A minibinder against a Tritonibacter nucleotidyltransferase family protein

Target sequence: MTEDEFLTVVRGNPVVDQVLDGLSATGLKDAWLVAGCLFQTVWNQQTGRPPEFGITDYDVFYFDASDLSWEAEDEAIQRALQELGEVDADIEIRNQARVHLWYEVKFGIPYKPLSRATEGVDRFLAKACMVGVRKTERAGYEVYAPQGFRDLQDLTVRPAEHETFDPVTYRKKAKKWLEFWPELRVIDASAA

Starting binder, 64 residues: RRSPKDDLMDEMFRLYDKAAKQGKTDLAARLAPIIRALAKTDDEVPPEIVAAYRKVVAEYRASQ

Backbone model:
């Protein structure tokens, strides 16, 4: 699977295409559409399902360190959701500059401050999940896929290799994914 | 679709941040284990977590 093939597939999901078109107008800095809505659209194409099948959330990462308060994040999210308008889906927006402020409280594990939104993508539980897309000014697209597309093409769910990897959460997520996409080949996290 | 667990988690973090910013480190320290306990649950929120949280909320409000 090439980058152009990946783009063609994910833009075939009308919600993905709509969010990508509106993302720059939100004013969110360093904003990317990421994760579930992208790799699950590829799974749907590869398995002959409708593009929106099983997709519950459309995730947007952005990066703005100018005001790390939760109030600033909440205001940015509300403004961005208003600008996106009526989207027939749940859009979840999170400032990647704030992850280290809540991650250790929630999970008890230190989290190194991030410097851009795509570093948040590097922290996903499966290598196939590490994907992001944004629209550029010239009607082009930028793709972030540090693990490539081989696992996506092969319907393979493979554990990530980073310090915040949690095999319990990985197994739980993989079990839920298999309920919708039983064709997935899930690699065991016990070796991690 | 946001669950009641997700809404409660957001609320707890908002209080945690407010308490920490006001220098109420004792209240923030009491919230952290409640937040971690909630993070370990599935979708259903145990009543004891809600009760522990409400107690911290009451103390925070009394301190304002």
């Amino acid at each position: 699977m090439t980058e152009d093939e990946f783009l063609t597939v994910v833009r075939g999901n009308p919600v993905v295409d709509q969010v990508l078109d509106g993302l720059s107008a939100t004013g969110l800095k360093d904003a990317w559409l990421v994760a579930g809505c992208l790799f699950q659209t590829v799974w749907n194409q590869q398995t002959g399902r409708p593009p929106e099948f099983g997709i519950t959330d459309y995730d947007v990462f952005y990066f703005d360190a100018s005001d790390l308060s939760w109030e600033a994040e909440d205001e940015a999210i509300q403004r961005a959701l208003q600008e996106l308008g009526e989207v027939d889906a749940d859009i979840e927006i999170r400032n990647q500059a704030r992850v280290h402020l809540w991650y250790e409280v929630k999970f008890g594990i230190p989290y190194k401050p991030l410097s851009r939104a795509t570093e948040g993508v590097d922290r996903f539980l499966a290598k196939a999940c590490m994907v992001g897309v944004r629209k550029t000014e010239r009607a082009g697209y930028e793709v972030y896929a540090p693990q490539g597309f081989r696992d996506l093409q092969d319907l393979t769910v493979r554990p990530a290799e980073h310090e915040t990897f949690d095999p319990v959460t990985y197994r739980k997520k993989a079990k839920k994914w298999l309920e919708f996409w039983p064709e997935l080949r899930v690699i065991d996290a016990s070796a991690a | 679709r946001r669950s009641p667990k997700d809404d409660l988690m957001d609320e707890m973090f908002r209080l945690y941040d407010k308490a920490a910013k006001q220098g109420k480190t004792d209240l923030a320290a009491r919230l952290a284990p409640i937040i971690r306990a909630l993070a370990k649950t599935d979708d259903e929120v145990p009543p004891e977590i809600v009760a522990a949280y409400r107690k911290v909320v009451a103390e925070y409000r009394a301190s304002q």

The site on this nucleotidyltransferase family protein centres on a helical stretch bearing Trp102, Val105, Lys106 and Phe107. Around it lie the target's Trp70, Glu71, Asp74, Arg94, Arg98 and Lys172, and loops carrying Thr56, Asp57 and Asp90. The binder meets this mixed nonpolar and charged surface with two helices, its N-terminal tail and the loop after its second helix. All structures and binding outcomes here come from prediction, and none has been measured. Each variant is made from, and compared with, the best design so far, called the reference.

1. Binder Met9 goes to Glu in the first helix and Ala39 to Asn in the second; both old residues rest against target Lys106. The pair is predicted to improve binding and is carried forward. Glu9 keeps that contact and adds a salt bridge, while Asn39 hydrogen-bonds to the lysine's backbone and lies against it and target Phe107. Binder Arg36 loses its contact with Lys106. Giving the lysine polar partners probably helps, though neither edit can be credited alone.

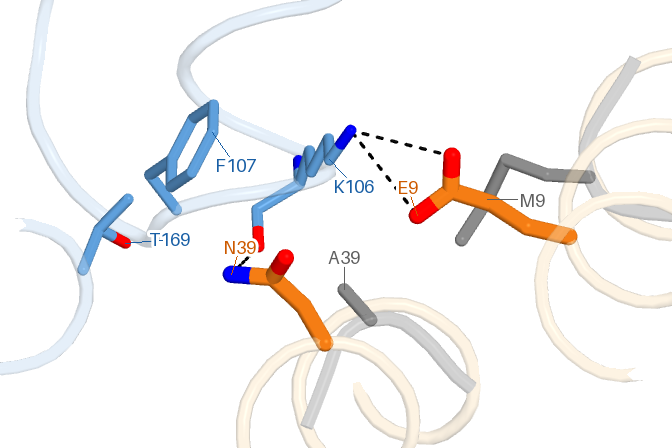
Met9 to Glu and Ala39 to Asn beside target Lys106 and Phe107, with old side chains gray, new ones orange and target residues blue. In every panel, a dashed line is a polar contact in that particular model; the text goes by what most predictions agree on, which may be fewer bonds.

2. Binder Ser3 goes to Thr and Asp17 to Glu. Ser3, in the tail, has no steady partner, while Asp17, in the first helix, sits near the like charge of target Glu71. Predicted affinity improves, and this variant becomes the reference. Thr3 stays free, but Glu17 lies against target Trp70 and forms a salt bridge with Arg98. Its extra methylene plausibly supplies the reach, outweighing a lost bridge between binder Lys21 and target Glu71.

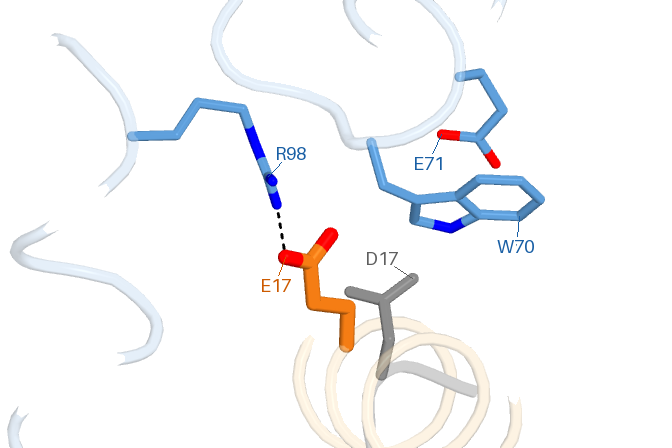
Asp17 to Glu, with target Trp70, Glu71 and Arg98.

3. Binder Phe13 goes to Asn and Ala32 to Gly. Phe13, in the first helix, nestles against target Trp102, Val105 and Lys106; Ala32, in the second, only grazes Val105. Predicted engagement fades sharply, and the reference stands. No reliable bound arrangement emerges. Losing a nonpolar anchor could be responsible, as could loosening a helix with glycine.

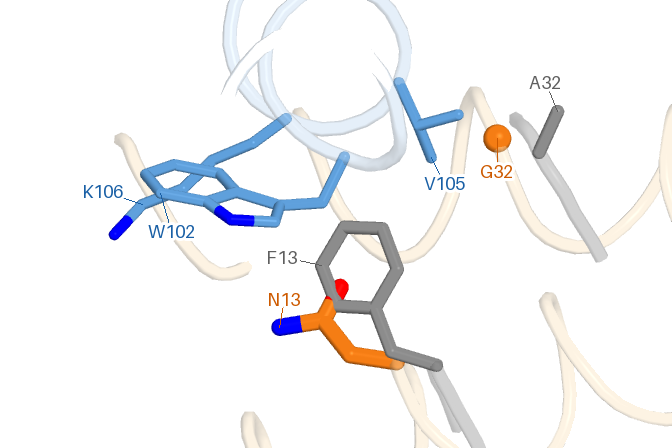
Phe13 to Asn and Ala32 to Gly, with target Trp102, Val105 and Lys106.

4. Binder Glu17, which touches target Trp70 and pairs with Arg98, goes to Ile. This edit is predicted to weaken binding greatly and is dropped. The binder can no longer be placed with confidence. Isoleucine cannot form a salt bridge, which suggests that the charge at this position matters.

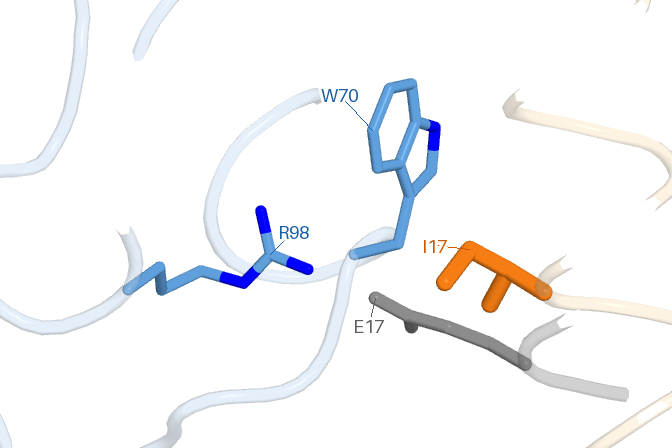
Glu17 to Ile, with target Trp70 and Arg98.

5. Binder Arg1 goes to Gly and Glu9 to Gln. The Arg1 backbone hydrogen-bonds to target Asp57 and Asp90, and Glu9 pairs with target Lys106. Computed affinity worsens, so the reference stays. Gly1 bonds through its backbone to target Thr56 and Asp57, while Gln9 merely brushes Lys106. The lost salt bridge is the likely cost, despite a new one between binder Asp10 and target Arg94.

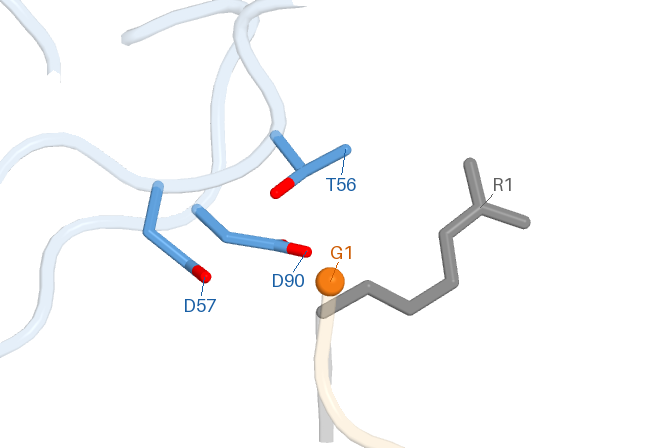
Arg1 to Gly, with target Thr56, Asp57 and Asp90.

6. Binder Arg1, bonded to the same aspartates, again goes to Gly, and Lys18, which skims target Trp70 from the first helix, goes to Arg. Engagement is expected to remain about steady, and the reference is unchanged. The Gly1 backbone bonds to target Thr56, Asp57 and Asp90, and Arg18 stays peripheral. The first side chain thus seems dispensable, pointing to Gln9 as the previous variant's liability.

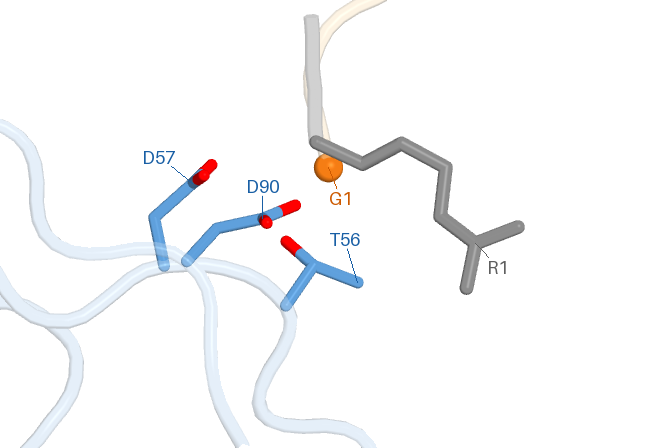
Arg1 to Gly near the target loop residues Thr56, Asp57 and Asp90.

7. Binder Arg36, which hydrogen-bonds from the second helix to the backbone of target Val105, goes to Thr. The edit greatly weakens predicted binding and is discarded. Thr36 keeps the bond; elsewhere, binder Arg1 releases target Asp57 and binder Lys21 regains target Glu71. These contacts do not explain so large a loss, though β-branched threonine may suit the helix poorly.

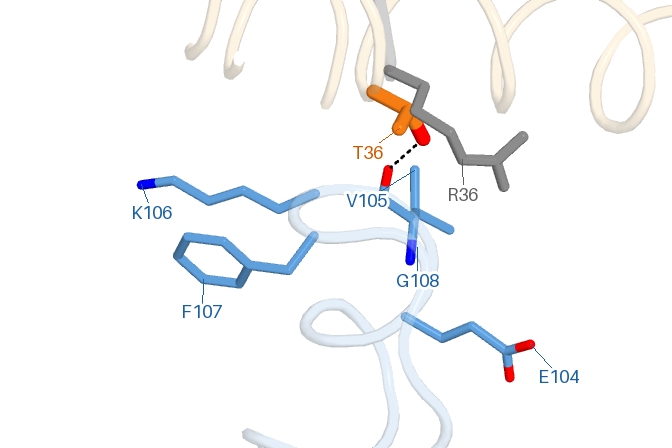
Arg36 to Thr, with target residues Glu104 through Gly108.

8. Along the binder's first helix, Glu9 goes to Ile, Phe13 to Lys, Tyr16 to Met and Glu17 to Val. The glutamates pair with target Lys106 and Arg98, both rings touch Val105, and Phe13 also meets Trp102 and Lys106. Predicted affinity worsens severely, and no edit is kept. The model finds no dependable placement, probably because two salt bridges vanish while a charge enters a nonpolar patch.

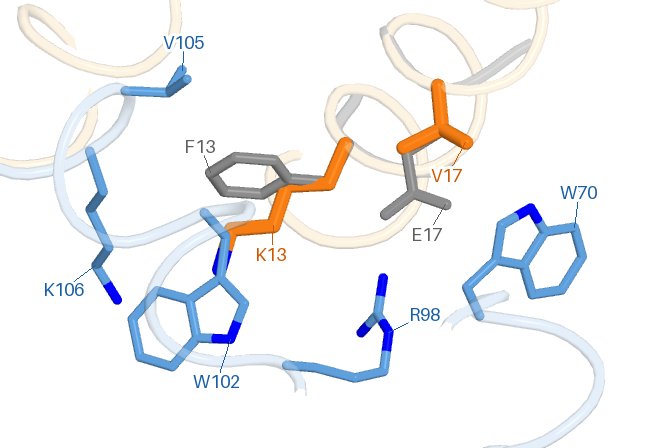
Phe13 to Lys and Glu17 to Val, laid onto the reference's pose, with target Trp70, Arg98, Trp102, Val105 and Lys106.

9. Binder Phe13, against target Trp102, Val105 and Lys106, goes to Leu. Modelled engagement intensifies, making this the reference. Leu13 retains Trp102 and Val105, and salt bridges appear from binder Asp10 to target Arg94 and from binder Arg14 to target Asp74. A smaller side chain that is still nonpolar may let the helix settle closer to these partners.

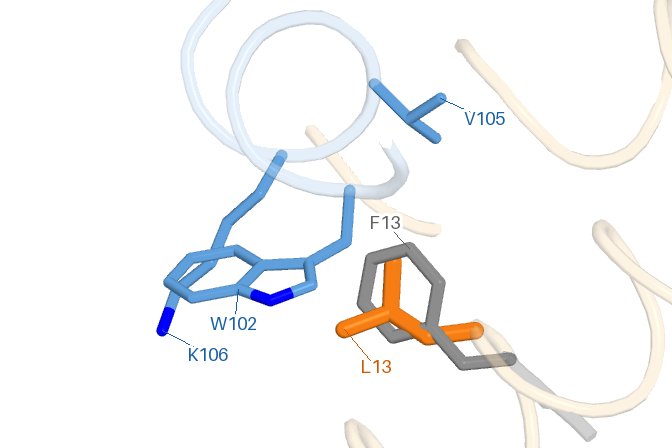
Phe13 to Leu, with target Trp102, Val105 and Lys106.

10. Binder Glu9 goes to Pro, Tyr16 to Phe, Glu17 to Asp and Asp42 to Pro. The glutamates bridge to target Lys106 and Arg98, Tyr16 covers Val105, and Asp42 grazes Lys172 from the loop. Together the edits are predicted to weaken binding greatly, and they are dropped. Neither proline holds a target contact, Phe16 keeps Val105, and Asp17 touches Trp70 without pairing with Arg98. The lost bridges and a proline within a helix are all plausible causes.

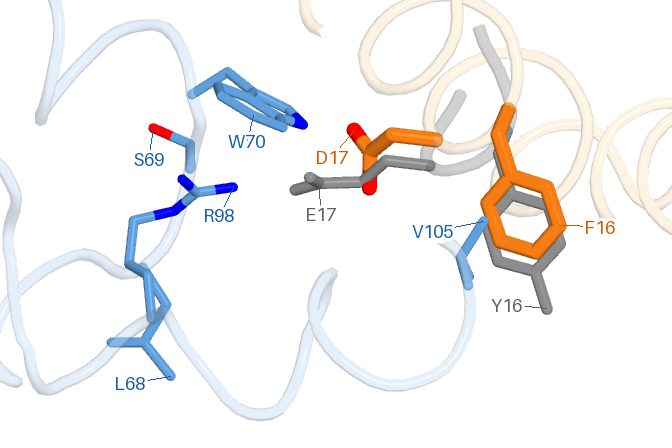
Glu17 to Asp and Tyr16 to Phe, with target Trp70, Arg98 and Val105.

11. Binder Tyr16, lying on target Val105, goes to Ile. Computed affinity worsens, and tyrosine stays. Ile16 still meets Val105, but binder Glu9 no longer lies against target Lys106, and binder Arg14 loses its bridge to target Asp74. Exchanging a flat ring for a branched chain may shift how the helix sits.

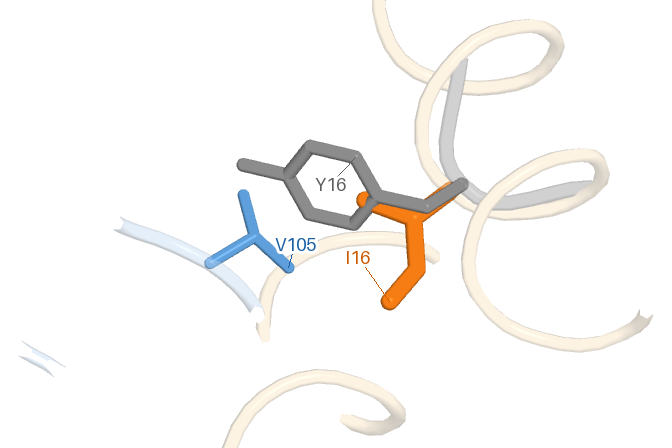
Tyr16 to Ile, with target Val105.

12. Binder Arg14 goes to Lys and Arg36 to His. Arg14 touches target Trp70 and pairs with Asp74; Arg36 bonds to the target's Val105 backbone and abuts Gly108. Engagement is predicted to fade, and the reference holds. Lys14 keeps only Trp70, while His36 moves to the Lys106 backbone and Phe107. The missing bridge may contribute, as may lost contact between binder Ile35 and target Lys106.

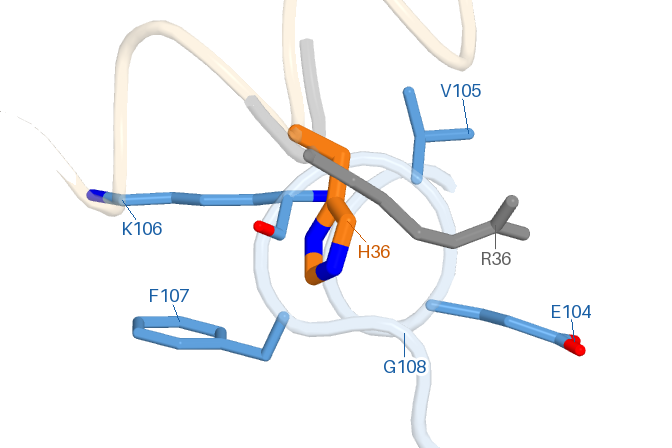
Arg36 to His, with target residues Glu104 through Gly108.

13. In the binder's second helix, Ile35 goes to Tyr and Asn39 to His. Ile35 rests on target Val105 and Lys106, and Asn39 on Lys106 and Phe107. The pair greatly weakens predicted binding and is set aside. With no trustworthy complex to inspect, crowding by the two larger rings is only a conjecture.

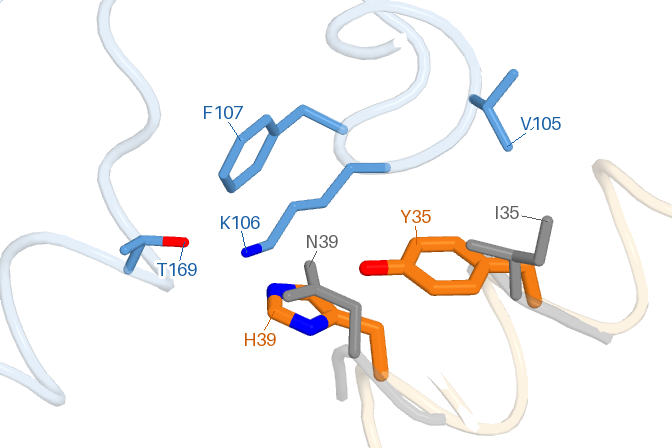
Ile35 to Tyr and Asn39 to His, with target Val105, Lys106 and Phe107.

14. Binder Arg1 goes to Gly, Ala20 to Leu, Arg36 to Leu and Thr41 to Ala. Arg1 meets target Asp57 and Asp90, Ala20 in the first helix has no steady partner, Arg36 meets target Val105 and Gly108, and the loop backbone at Thr41 bonds to target Lys172. Predicted affinity improves, and all four edits enter the reference. Gly1 bonds to target Thr56, Asp57 and Asp90, Leu36 lies on Phe107, Leu20 stays free, and Ala41 scarcely reaches Lys172. Binder Leu13 trades target Val105 for Lys106, and the Arg14 bridge lapses. Leucine against an aromatic ring is a plausible gain, but its share is not isolated.

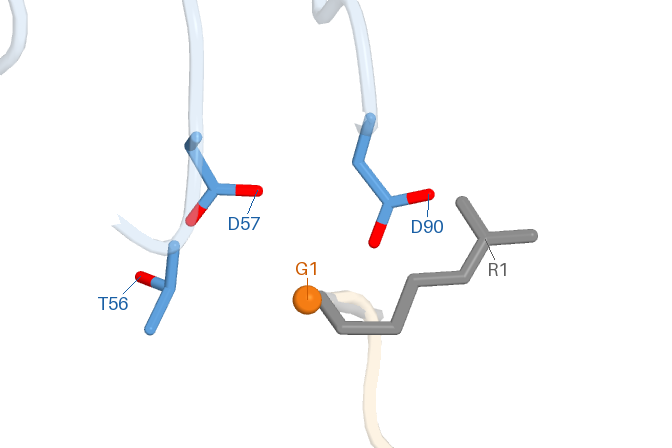
Arg1 to Gly beside target Thr56, Asp57 and Asp90.

15. Binder Glu17, paired with target Arg98, goes to Tyr. Modelled engagement fades steeply, and glutamate is retained. Tyr17 leans on target Trp70, but the Arg98 bridge is gone. As with isoleucine, an uncharged side chain seems unable to replace it, even though binder Arg14 regains target Asp74.

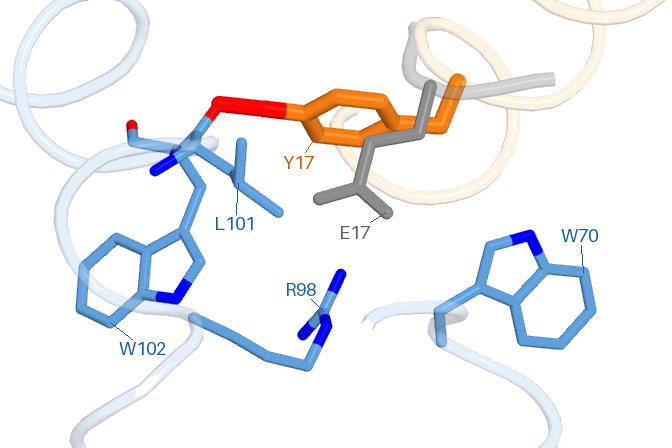
Glu17 to Tyr, with target Trp70, Arg98, Leu101 and Trp102.

16. Binder Ile35, on target Val105 and Lys106, goes to Leu, and Leu36, on target Phe107, goes to Tyr. The edits are predicted to weaken binding greatly and are not kept. Both positions retain their partners, Tyr36 adds target Gly108, and binder Lys40 pairs with target Asp166, while binder Leu13 leaves Lys106. The contacts offer no clear explanation for the size of the decline.

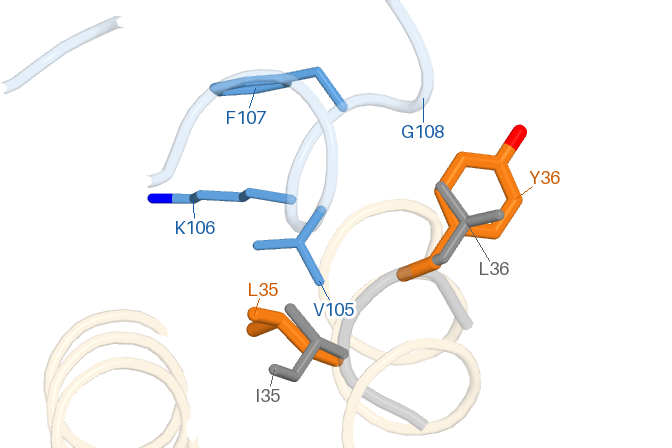
Ile35 to Leu and Leu36 to Tyr, with target Val105, Lys106, Phe107 and Gly108.

The best design overall is variant 14, which has a confidently modelled interface and is predicted to bind far better than the start.

Its sequence: GRTPKDDLEDEMLRLYEKALKQGKTDLAARLAPIILALNKADDEVPPEIVAAYRKVVAEYRASQ

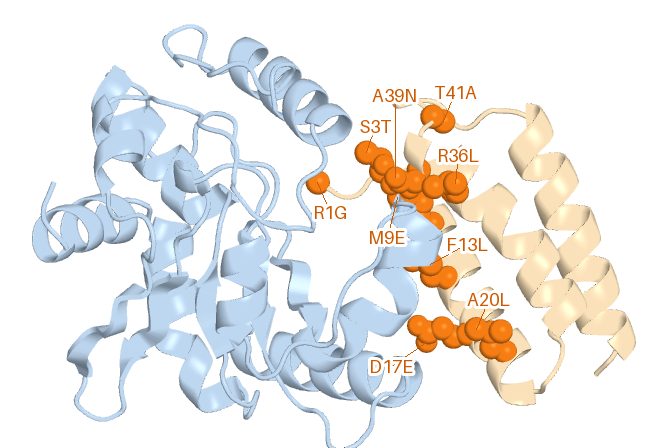
The final complex, with the target pale blue, the binder pale orange and side chains that differ from the start as orange spheres.

The predictions favor a nonpolar core flanked by charge pairs. Binder Leu13, Tyr16, Ile35 and Leu36 cover target Trp102, Val105, Lys106 and Phe107, with Asn39 bonding to the Lys106 backbone. Leucine is preferred to phenylalanine at 13, and tyrosine to isoleucine at 16. Around this core, binder Glu9, Asp10 and Glu17 answer target Lys106, Arg94 and Arg98 respectively, with the strongest evidence for a long acidic side chain at 17. At the edges, binder Arg2 and Asp43 pair with target Glu92 and Lys176, though neither is tested, and position 1 appears to need only its backbone.

The predictions disfavor removing the charge at binder position 9 or 17 and placing threonine at 36. On the weaker evidence of combined edits, they also disfavor polar residues at 13, proline in the first helix, and rings at 35, 36 or 39.